Researcher: The target is phosphoglycerate mutase from Betaproteobacteria: MTTTRFCLVRHGETDWNVERRLQGFTDIPLNEKGVRQANQMASALQAIDLQFDVLYASDLQRAAQTAQAIEKVFGVSAIAHKALRERNLGALQGLTTQEAPDLEPELWNTHLRRSLHEELRGGESIAQFANRIKDALEQICLKHAGKTVLLVSHGGALDMMYRIASNQALDADKAISVPNASLSWISHDGQSWKVDNWADVSHLEGLALDNLDL

The starting design is a 94-residue minibinder: SEAERALEAFLEFAKDEAKRFQEEVDEYEEEFKDNPEVRRKLRKLKRKMEEVRELAEDLYEDSFGDFRKKVKKAFERAVELLEEALEKIIKKAR

Computed backbone of the complex, before any changes:
């Protein structure tokens, strides 16, 4: 059996994260802290000597900028992939979590319930989002069979990858933690997906040990 | 909320650990003020502690439940490793 491994990384902070403003497909760049986070992540990955064969990233700026820090440190080029974008949140995009229940109560409730087949106006249903992510992961598996893929994406997309890999119900309301700069591992053995480790933070120890001139 | 109070407690804990380490290193920087190589290594440890603290705080803020415990444990281990590195630098310098 040929096992393809994915190391999943969430993009760094944006101003819309700080404002609790829903981003989706809106192309918001990293803020200053987000750039620092991306650089610290890239350094931490180097410190643990992360082994990977190919780097993928969502084509949205916040993911591409995070991947750029990794490109510089490892001397590789990221493959931008539109299918790795966050869920298209449609008319909820640009609203804060405080504004959304007042301005778009029905869409907000659809979002909170994770309604499987109901589209967000101008956006994706959970089922459509899941299919997009699943198809992207399968395409990458076929192209890079047996390799290790480093993949930079978004909180909702990584949560979806968790659900796909763990065979969790797509509409289950329990979110999994996807901290910025954490490392999450899933794999495909040619037959099925598996979650190998989620939100790993061992690179924090690696950062402490890296490049010490003792 | 409970989550907010936990975050504030961790931020204070992480800041206090980093400050304690920096003060310890500052004492050694004075002891070895005439040894540029040792002082360079000590300043590097201070920078690493700040990088570790910042990364840990970001990870903790963006996580919840059992993942926060994982982050705190990883931070404590990282601090321990920096203390061990400090001891090795000082032992070799003396």
């Amino acid at each position: 059996m040929t096992t393809t491994r994915f190391c999943l990384v969430r993009h760094g902070e944006t101003d819309w994260n700080v404002e609790r403003r829903l981003q989706g497909f809106t192309d918001i760049p990293l803020n200053e802290k987000g750039v620092r986070q991306a650089n610290q992540m890239a350094s931490a990955l180097q410190a643990i000597d992360l082994q990977f064969d190919v780097l993928y990233a969502s084509d949205l700026q916040r993911a591409a900028q995070t991947a750029q820090a990794i490109e510089k440190v490892f001397g590789v080029s990221a493959i931008a992939h539109k299918a790795l974008r966050e869920r298209n949140l449609g008319a909820l995009q640009g609203l804060t979590t405080q504004e959304a229940p007042d301005l778009e109560p029905e869409l907000w409730n659809t979002h909170l319930r994770r309604s499987l087949h109901e589209e967000l106006r101008g956006g994706e249903s959970i089922a459509q989002f899941a299919n997009r992510i699943k198809d992207a992961l399968e395409q990458i598996c076929l192209k890079h069979a047996g390799k290790t893929v480093l993949l930079v994406s978004h909180g909702g997309a990584l949560d979806m990858m968790y659900r796909i890999a763990s065979n969790q119900a797509l509409d289950a309301d329990k979110a999994i933690s996807v901290p910025n700069a954490s490392l999450s591992w899933i794999s495909h053995d040619g037959q099925s997906w598996k979650v190998d480790n989620w939100a790993d933070v061992s690179h924090l120890e690696g950062l402490a040990l890296d490049n010490l001139d003792l | 909320s409970e989550a907010e109070r936990a975050l504030e407690a961790f931020l204070e804990f992480a800041k206090d650990e980093a400050k304690r380490f920096q003060e310890e290193v500052d004492e050694y920087e004075e002891e070895f003020k005439d040894n540029p190589e040792v002082r360079r290594k000590l300043r590097k440890l201070k920078r690493k502690m700040e990088e570790v603290r910042e990364l840990a705080e970001d990870l903790y803020e963006d996580s919840f439940g059992d993942f926060r415990k994982k982050v705190k444990k990883a931070f404590e281990r990282a601090v321990e490793l920096l203390e061990e590195a400090l001891e090795k630098i000082i032992k070799k310098a003396r």

Where do they meet?

Modeller: The binder's second and third helices lie against the target's C-terminal stretch, including Val201, Leu204, Leu207 and Ala208. Nearby are the target's loop around Pro179 and a helix bearing Lys33 and Gln40. All structures and binding effects here are computed, not measured.

Researcher: The first trial is E61D+R77K. Binder Glu61 forms a salt bridge with target Lys33, and Arg77 rests against target Glu205. What happens?

Modeller: Predicted binding is essentially unchanged, so the starting design remains the current lead. Lys77 still meets Glu205, while the shorter Asp61 loses the bridge, which therefore seems dispensable.

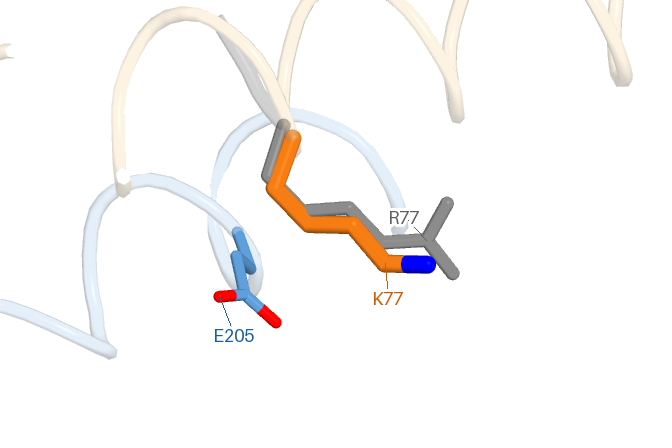
R77K beside target Glu205, with the old side chain in gray, the new one in orange and target residues in blue. Dashes in these pictures mark polar contacts in a single prediction; the text follows the consensus of the predictions, so the two can differ.

Researcher: What about K48L+E51D? Binder Lys48 hydrogen-bonds to the target backbone at Leu207 and Asp210 and touches Leu212; Glu51 lies against Leu207.

Modeller: The pair ranks lower. Leu48 contacts target Asn211 instead, and Asp51 only grazes Gln40 and Leu207. Leucine's side chain cannot hydrogen-bond, which may explain part of the loss.

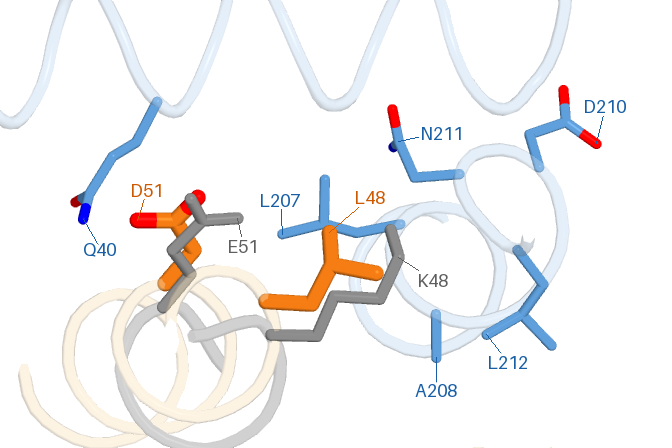
K48L+E51D near target Leu207, Asp210 and Asn211.

Researcher: And K44Q+L82V? Binder Lys44 touches target Asn211 and hydrogen-bonds to its backbone, while Leu82 sits against target Ala208.

Modeller: It ranks about level and is not kept. Gln44 preserves the hydrogen bond and Val82 still reaches Ala208, so both apparently cover the old roles.

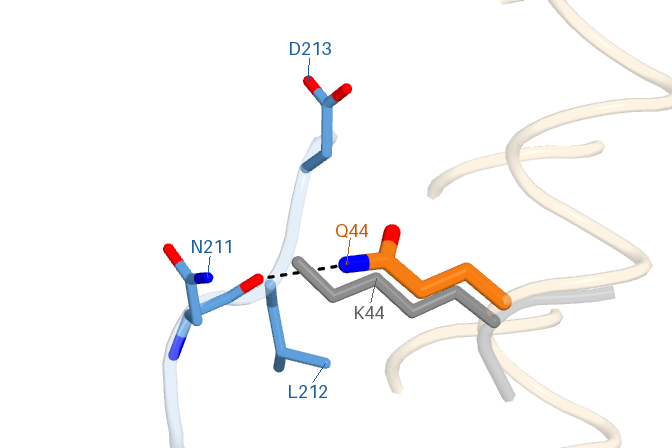
K44Q with target Asn211, Leu212 and Asp213.

Researcher: Next is E51D+V52E. Binder Glu51 touches target Leu207, and Val52 nestles among Leu204, Leu207 and Ala208.

Modeller: This is expected to be a far weaker binder, with no reliable placement on the target. The earlier design with Asp51 still docks, so suspicion falls on Glu52, whose charge would be costly to bury in that hydrophobic patch.

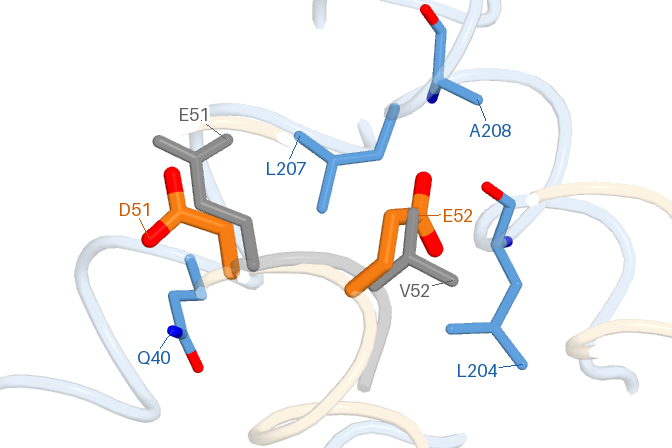
E51D+V52E with target Gln40, Leu204, Leu207 and Ala208.

Researcher: How does K48N+D58N fare? Binder Lys48 bonds to the backbone of target Leu207 and Asp210, and Asp58 pairs with target Lys33.

Modeller: It is predicted to bind far better and becomes the current lead. Asn48 touches target Ala208 and hydrogen-bonds to the backbone there and at Asp210, while binder Lys44 gains a salt bridge with Asp210. Asn58 merely brushes target Gln37 and Gln40. A short amide may suit that backbone well, but neither change is isolated.

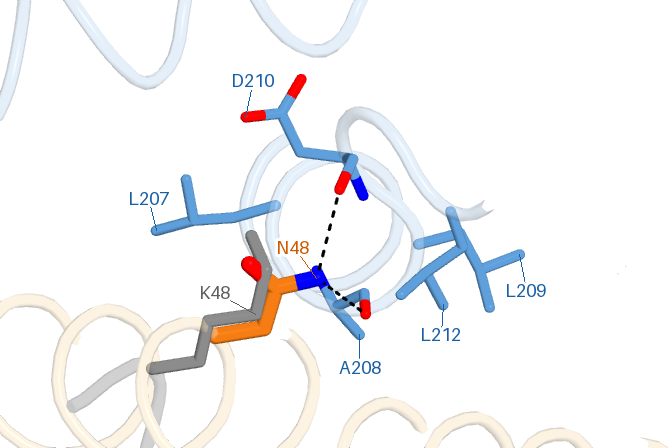
K48N alongside target Leu207, Ala208 and Asp210.

Researcher: Then N48L+L55M alters that backbone-bonding asparagine and binder Leu55, which lies on target Leu204 and Leu207.

Modeller: Predicted binding is much weaker. Met55 extends its contacts to target Gln40 and Ala44, but Leu48 trades the backbone bonds for contact with Asn211, and binder Lys44 loses its bridge. Both Leu48 designs rank lower, suggesting this position needs a hydrogen-bond donor, though methionine may contribute.

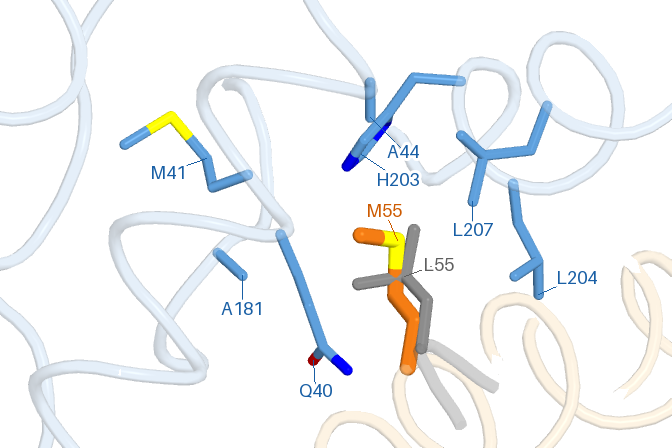
L55M among target Gln40, Ala44, Leu204 and Leu207.

Researcher: What of L59I+F64E? Binder Leu59 contacts target Ala181, Ser182, Val201 and Leu204; Phe64, in a loop, touches target Ser177.

Modeller: It ranks higher and takes over as the current lead. Ile59 keeps only Ala181 and Val201, and Glu64 has no lasting partner, so the contacts don't explain the gain.

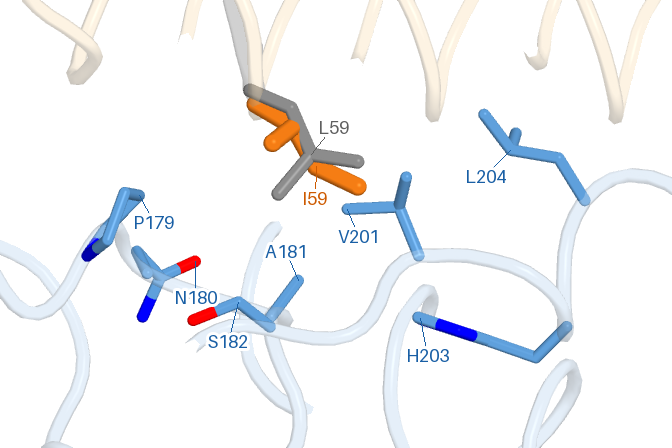
L59I near target Ala181, Ser182, Val201 and Leu204.

Researcher: Now A56L+K70Y. Binder Ala56 touches target Leu204, while Lys70 lies on Val201 and hydrogen-bonds to the backbone of Trp198 and Ala199.

Modeller: The result is a much poorer predicted binder. Leu56 still meets Leu204, but Tyr70 loses the backbone bonds and hardly reaches Val201. Losing lysine's flexible donor could be responsible, as could crowding at position 56.

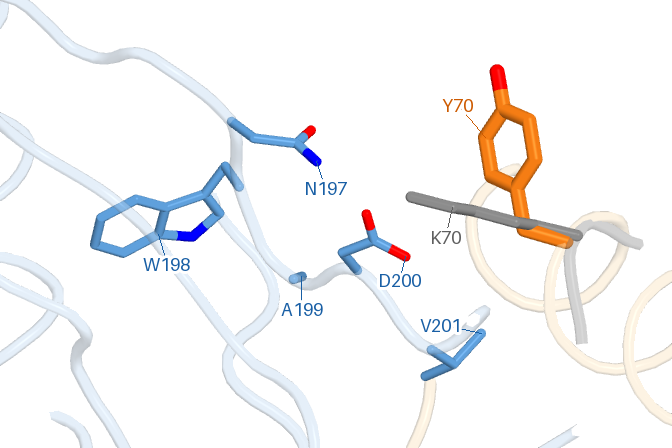
K70Y beside target Trp198, Ala199 and Val201.

Researcher: And E51A+L82P? Binder Glu51 touches target Leu207 and sits near the like-charged Asp210; Leu82 contacts target Ala208.

Modeller: This one is predicted to bind worse, although both new residues keep the hydrophobic contacts. Proline may distort the binder's third helix, outweighing any relief from charge repulsion.

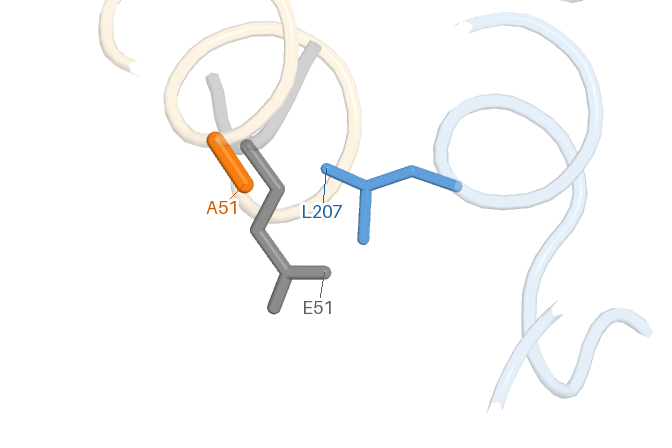
E51A next to target Leu207.

Researcher: What does E23A+F67V do? Binder Glu23, in the first helix, has no persistent target contact, and Phe67 covers target Pro179, Ala199 and Val201.

Modeller: It is expected to be a stronger binder and is the new current lead. Val67 retains Pro179 and Ala199, while binder Ser63, Val71 and Ala74 gain contacts with target Pro179, Val201 and Leu204 respectively. Removing the ring may let the helix settle closer, though Ala23, still without a partner, could help indirectly.

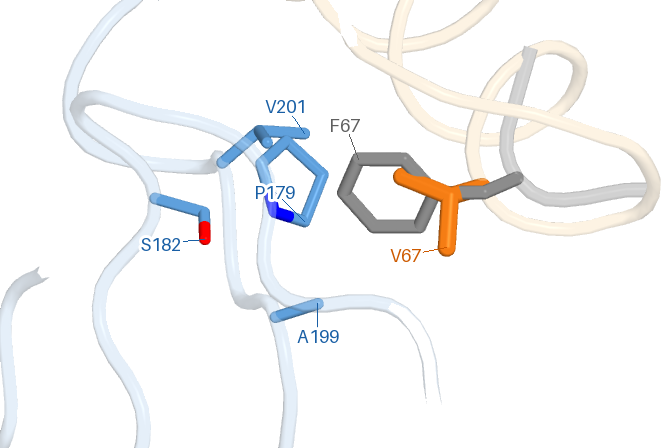
F67V with target Pro179, Ala199 and Val201.

Researcher: Take L55I+I59L. Binder Leu55 rests on target Leu204 and Leu207, and Ile59 on Ala181 and Val201.

Modeller: That ranks lower. Ile55 gives up target Leu207 and meets Gln40, Leu59 spreads onto Pro179, Ser182 and Leu204, and binder Lys70 loses its bond to Ala199. Side-chain shape seems to matter here, since hydrophobicity hardly changes.

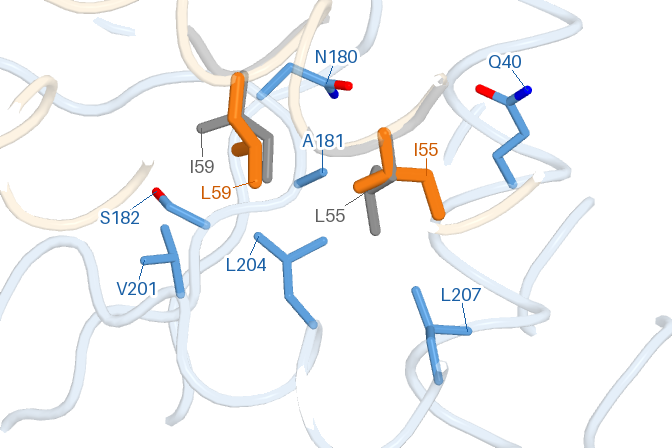
L55I+I59L near target Gln40, Ala181, Val201, Leu204 and Leu207.

Researcher: How about L82W+I89Y? Binder Leu82 meets target Ala208, and Ile89 meets the terminal Leu214.

Modeller: It is predicted to bind far worse. Trp82 shifts to target Leu212, and Tyr89 hydrogen-bonds to that residue's backbone. Binder Lys44 loses its bridge and Asn48 its bond to Ala208, so the large rings probably displace the target's tail.

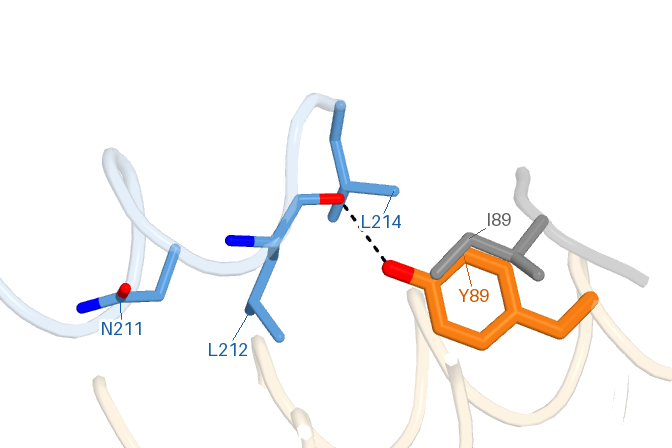
I89Y beside target Asn211, Leu212 and Leu214.

Researcher: In R77K+L82F, the binder's old arginine touches target Glu205 and its leucine touches Ala208. What follows?

Modeller: Predicted binding is weaker. Those contacts survive, but binder Glu51 and Leu55 lose target Leu207, and Val52 loses Ala208. Lys77 is tolerated in the first trial, so Phe82 is the likelier cause, perhaps wedging the surfaces apart.

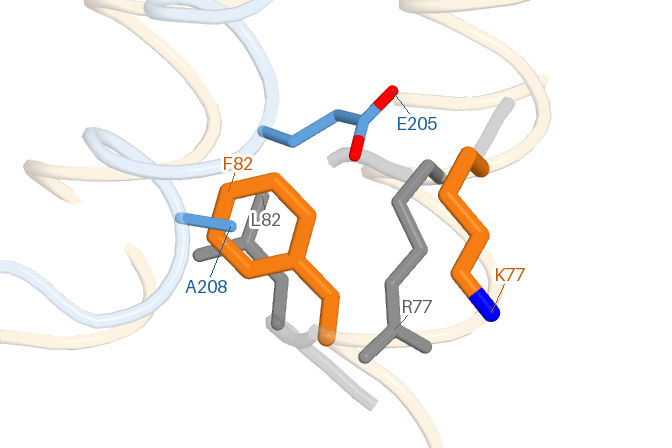
R77K+L82F with target Glu205 and Ala208.

Researcher: And L45I+N58I? Binder Leu45 contacts target Leu212, and in the current lead Asn58 hydrogen-bonds to target Gln40.

Modeller: The ranking barely moves, and the current lead stays. Ile45 keeps Leu212, while Ile58 lies against target Gln37, Gln40 and Asn180, perhaps making up for the lost hydrogen bond.

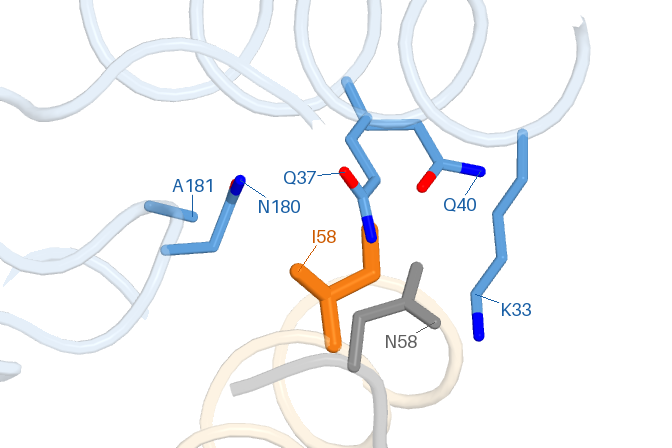
N58I among target Gln37, Gln40 and Asn180.

Researcher: Consider N58D+D62L. Binder Asn58 bonds to target Gln40; Asp62 forms a salt bridge with target Arg10, touches Pro179 and hydrogen-bonds to Asn180's backbone.

Modeller: It ranks far lower. Asp58 regains target Lys33. Leu62 touches Pro179 and Asn180 and makes a backbone hydrogen bond with Ser177, but loses aspartate's polar links. That loss is a plausible cause, though Asp58 also undoes part of an earlier favorable pair.

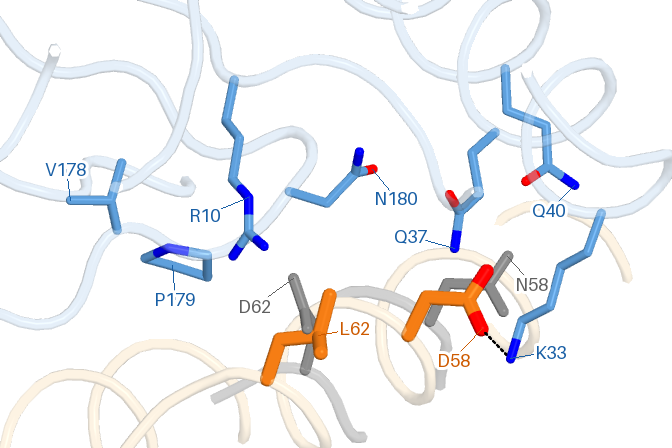
N58D+D62L near target Arg10, Lys33, Pro179 and Asn180.

Researcher: Which design is best overall?

Modeller: The one carrying K48N+D58N, L59I+F64E and E23A+F67V. It is predicted to bind far better than the start, with a confidently modelled interface.

Its sequence is: SEAERALEAFLEFAKDEAKRFQAEVDEYEEEFKDNPEVRRKLRKLKRNMEEVRELAENIYEDSEGDVRKKVKKAFERAVELLEEALEKIIKKAR

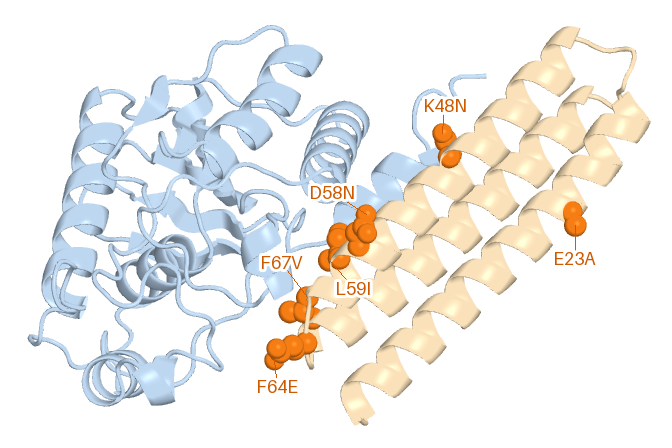
The whole final complex, with the target in pale blue, the binder in pale orange and side chains that differ from the start as orange spheres.

Researcher: What does this target want from a binder?

Modeller: The predictions favor modestly sized hydrophobic side chains at the center: binder Val52, Leu55 and Leu82 against the target's Leu204 to Ala208 stretch, Ile59 against Ala181 and Val201, and Val67 against Pro179 and Ala199.

Around them, they favor hydrogen-bond donors for the target backbone, with binder Asn48 at Ala208 and Asp210, and Lys70 at Trp198 and Ala199. Binder Asp62 and Lys44 complement target Arg10 and Asp210, whereas bridges to Lys33 look optional and position 58 accepts neutral residues.

They argue against charge at binder position 52, leucine at 48 or 62, proline at 82, and aromatic rings at 70, 82 or 89. Because changes come in pairs, each single-position preference remains an inference.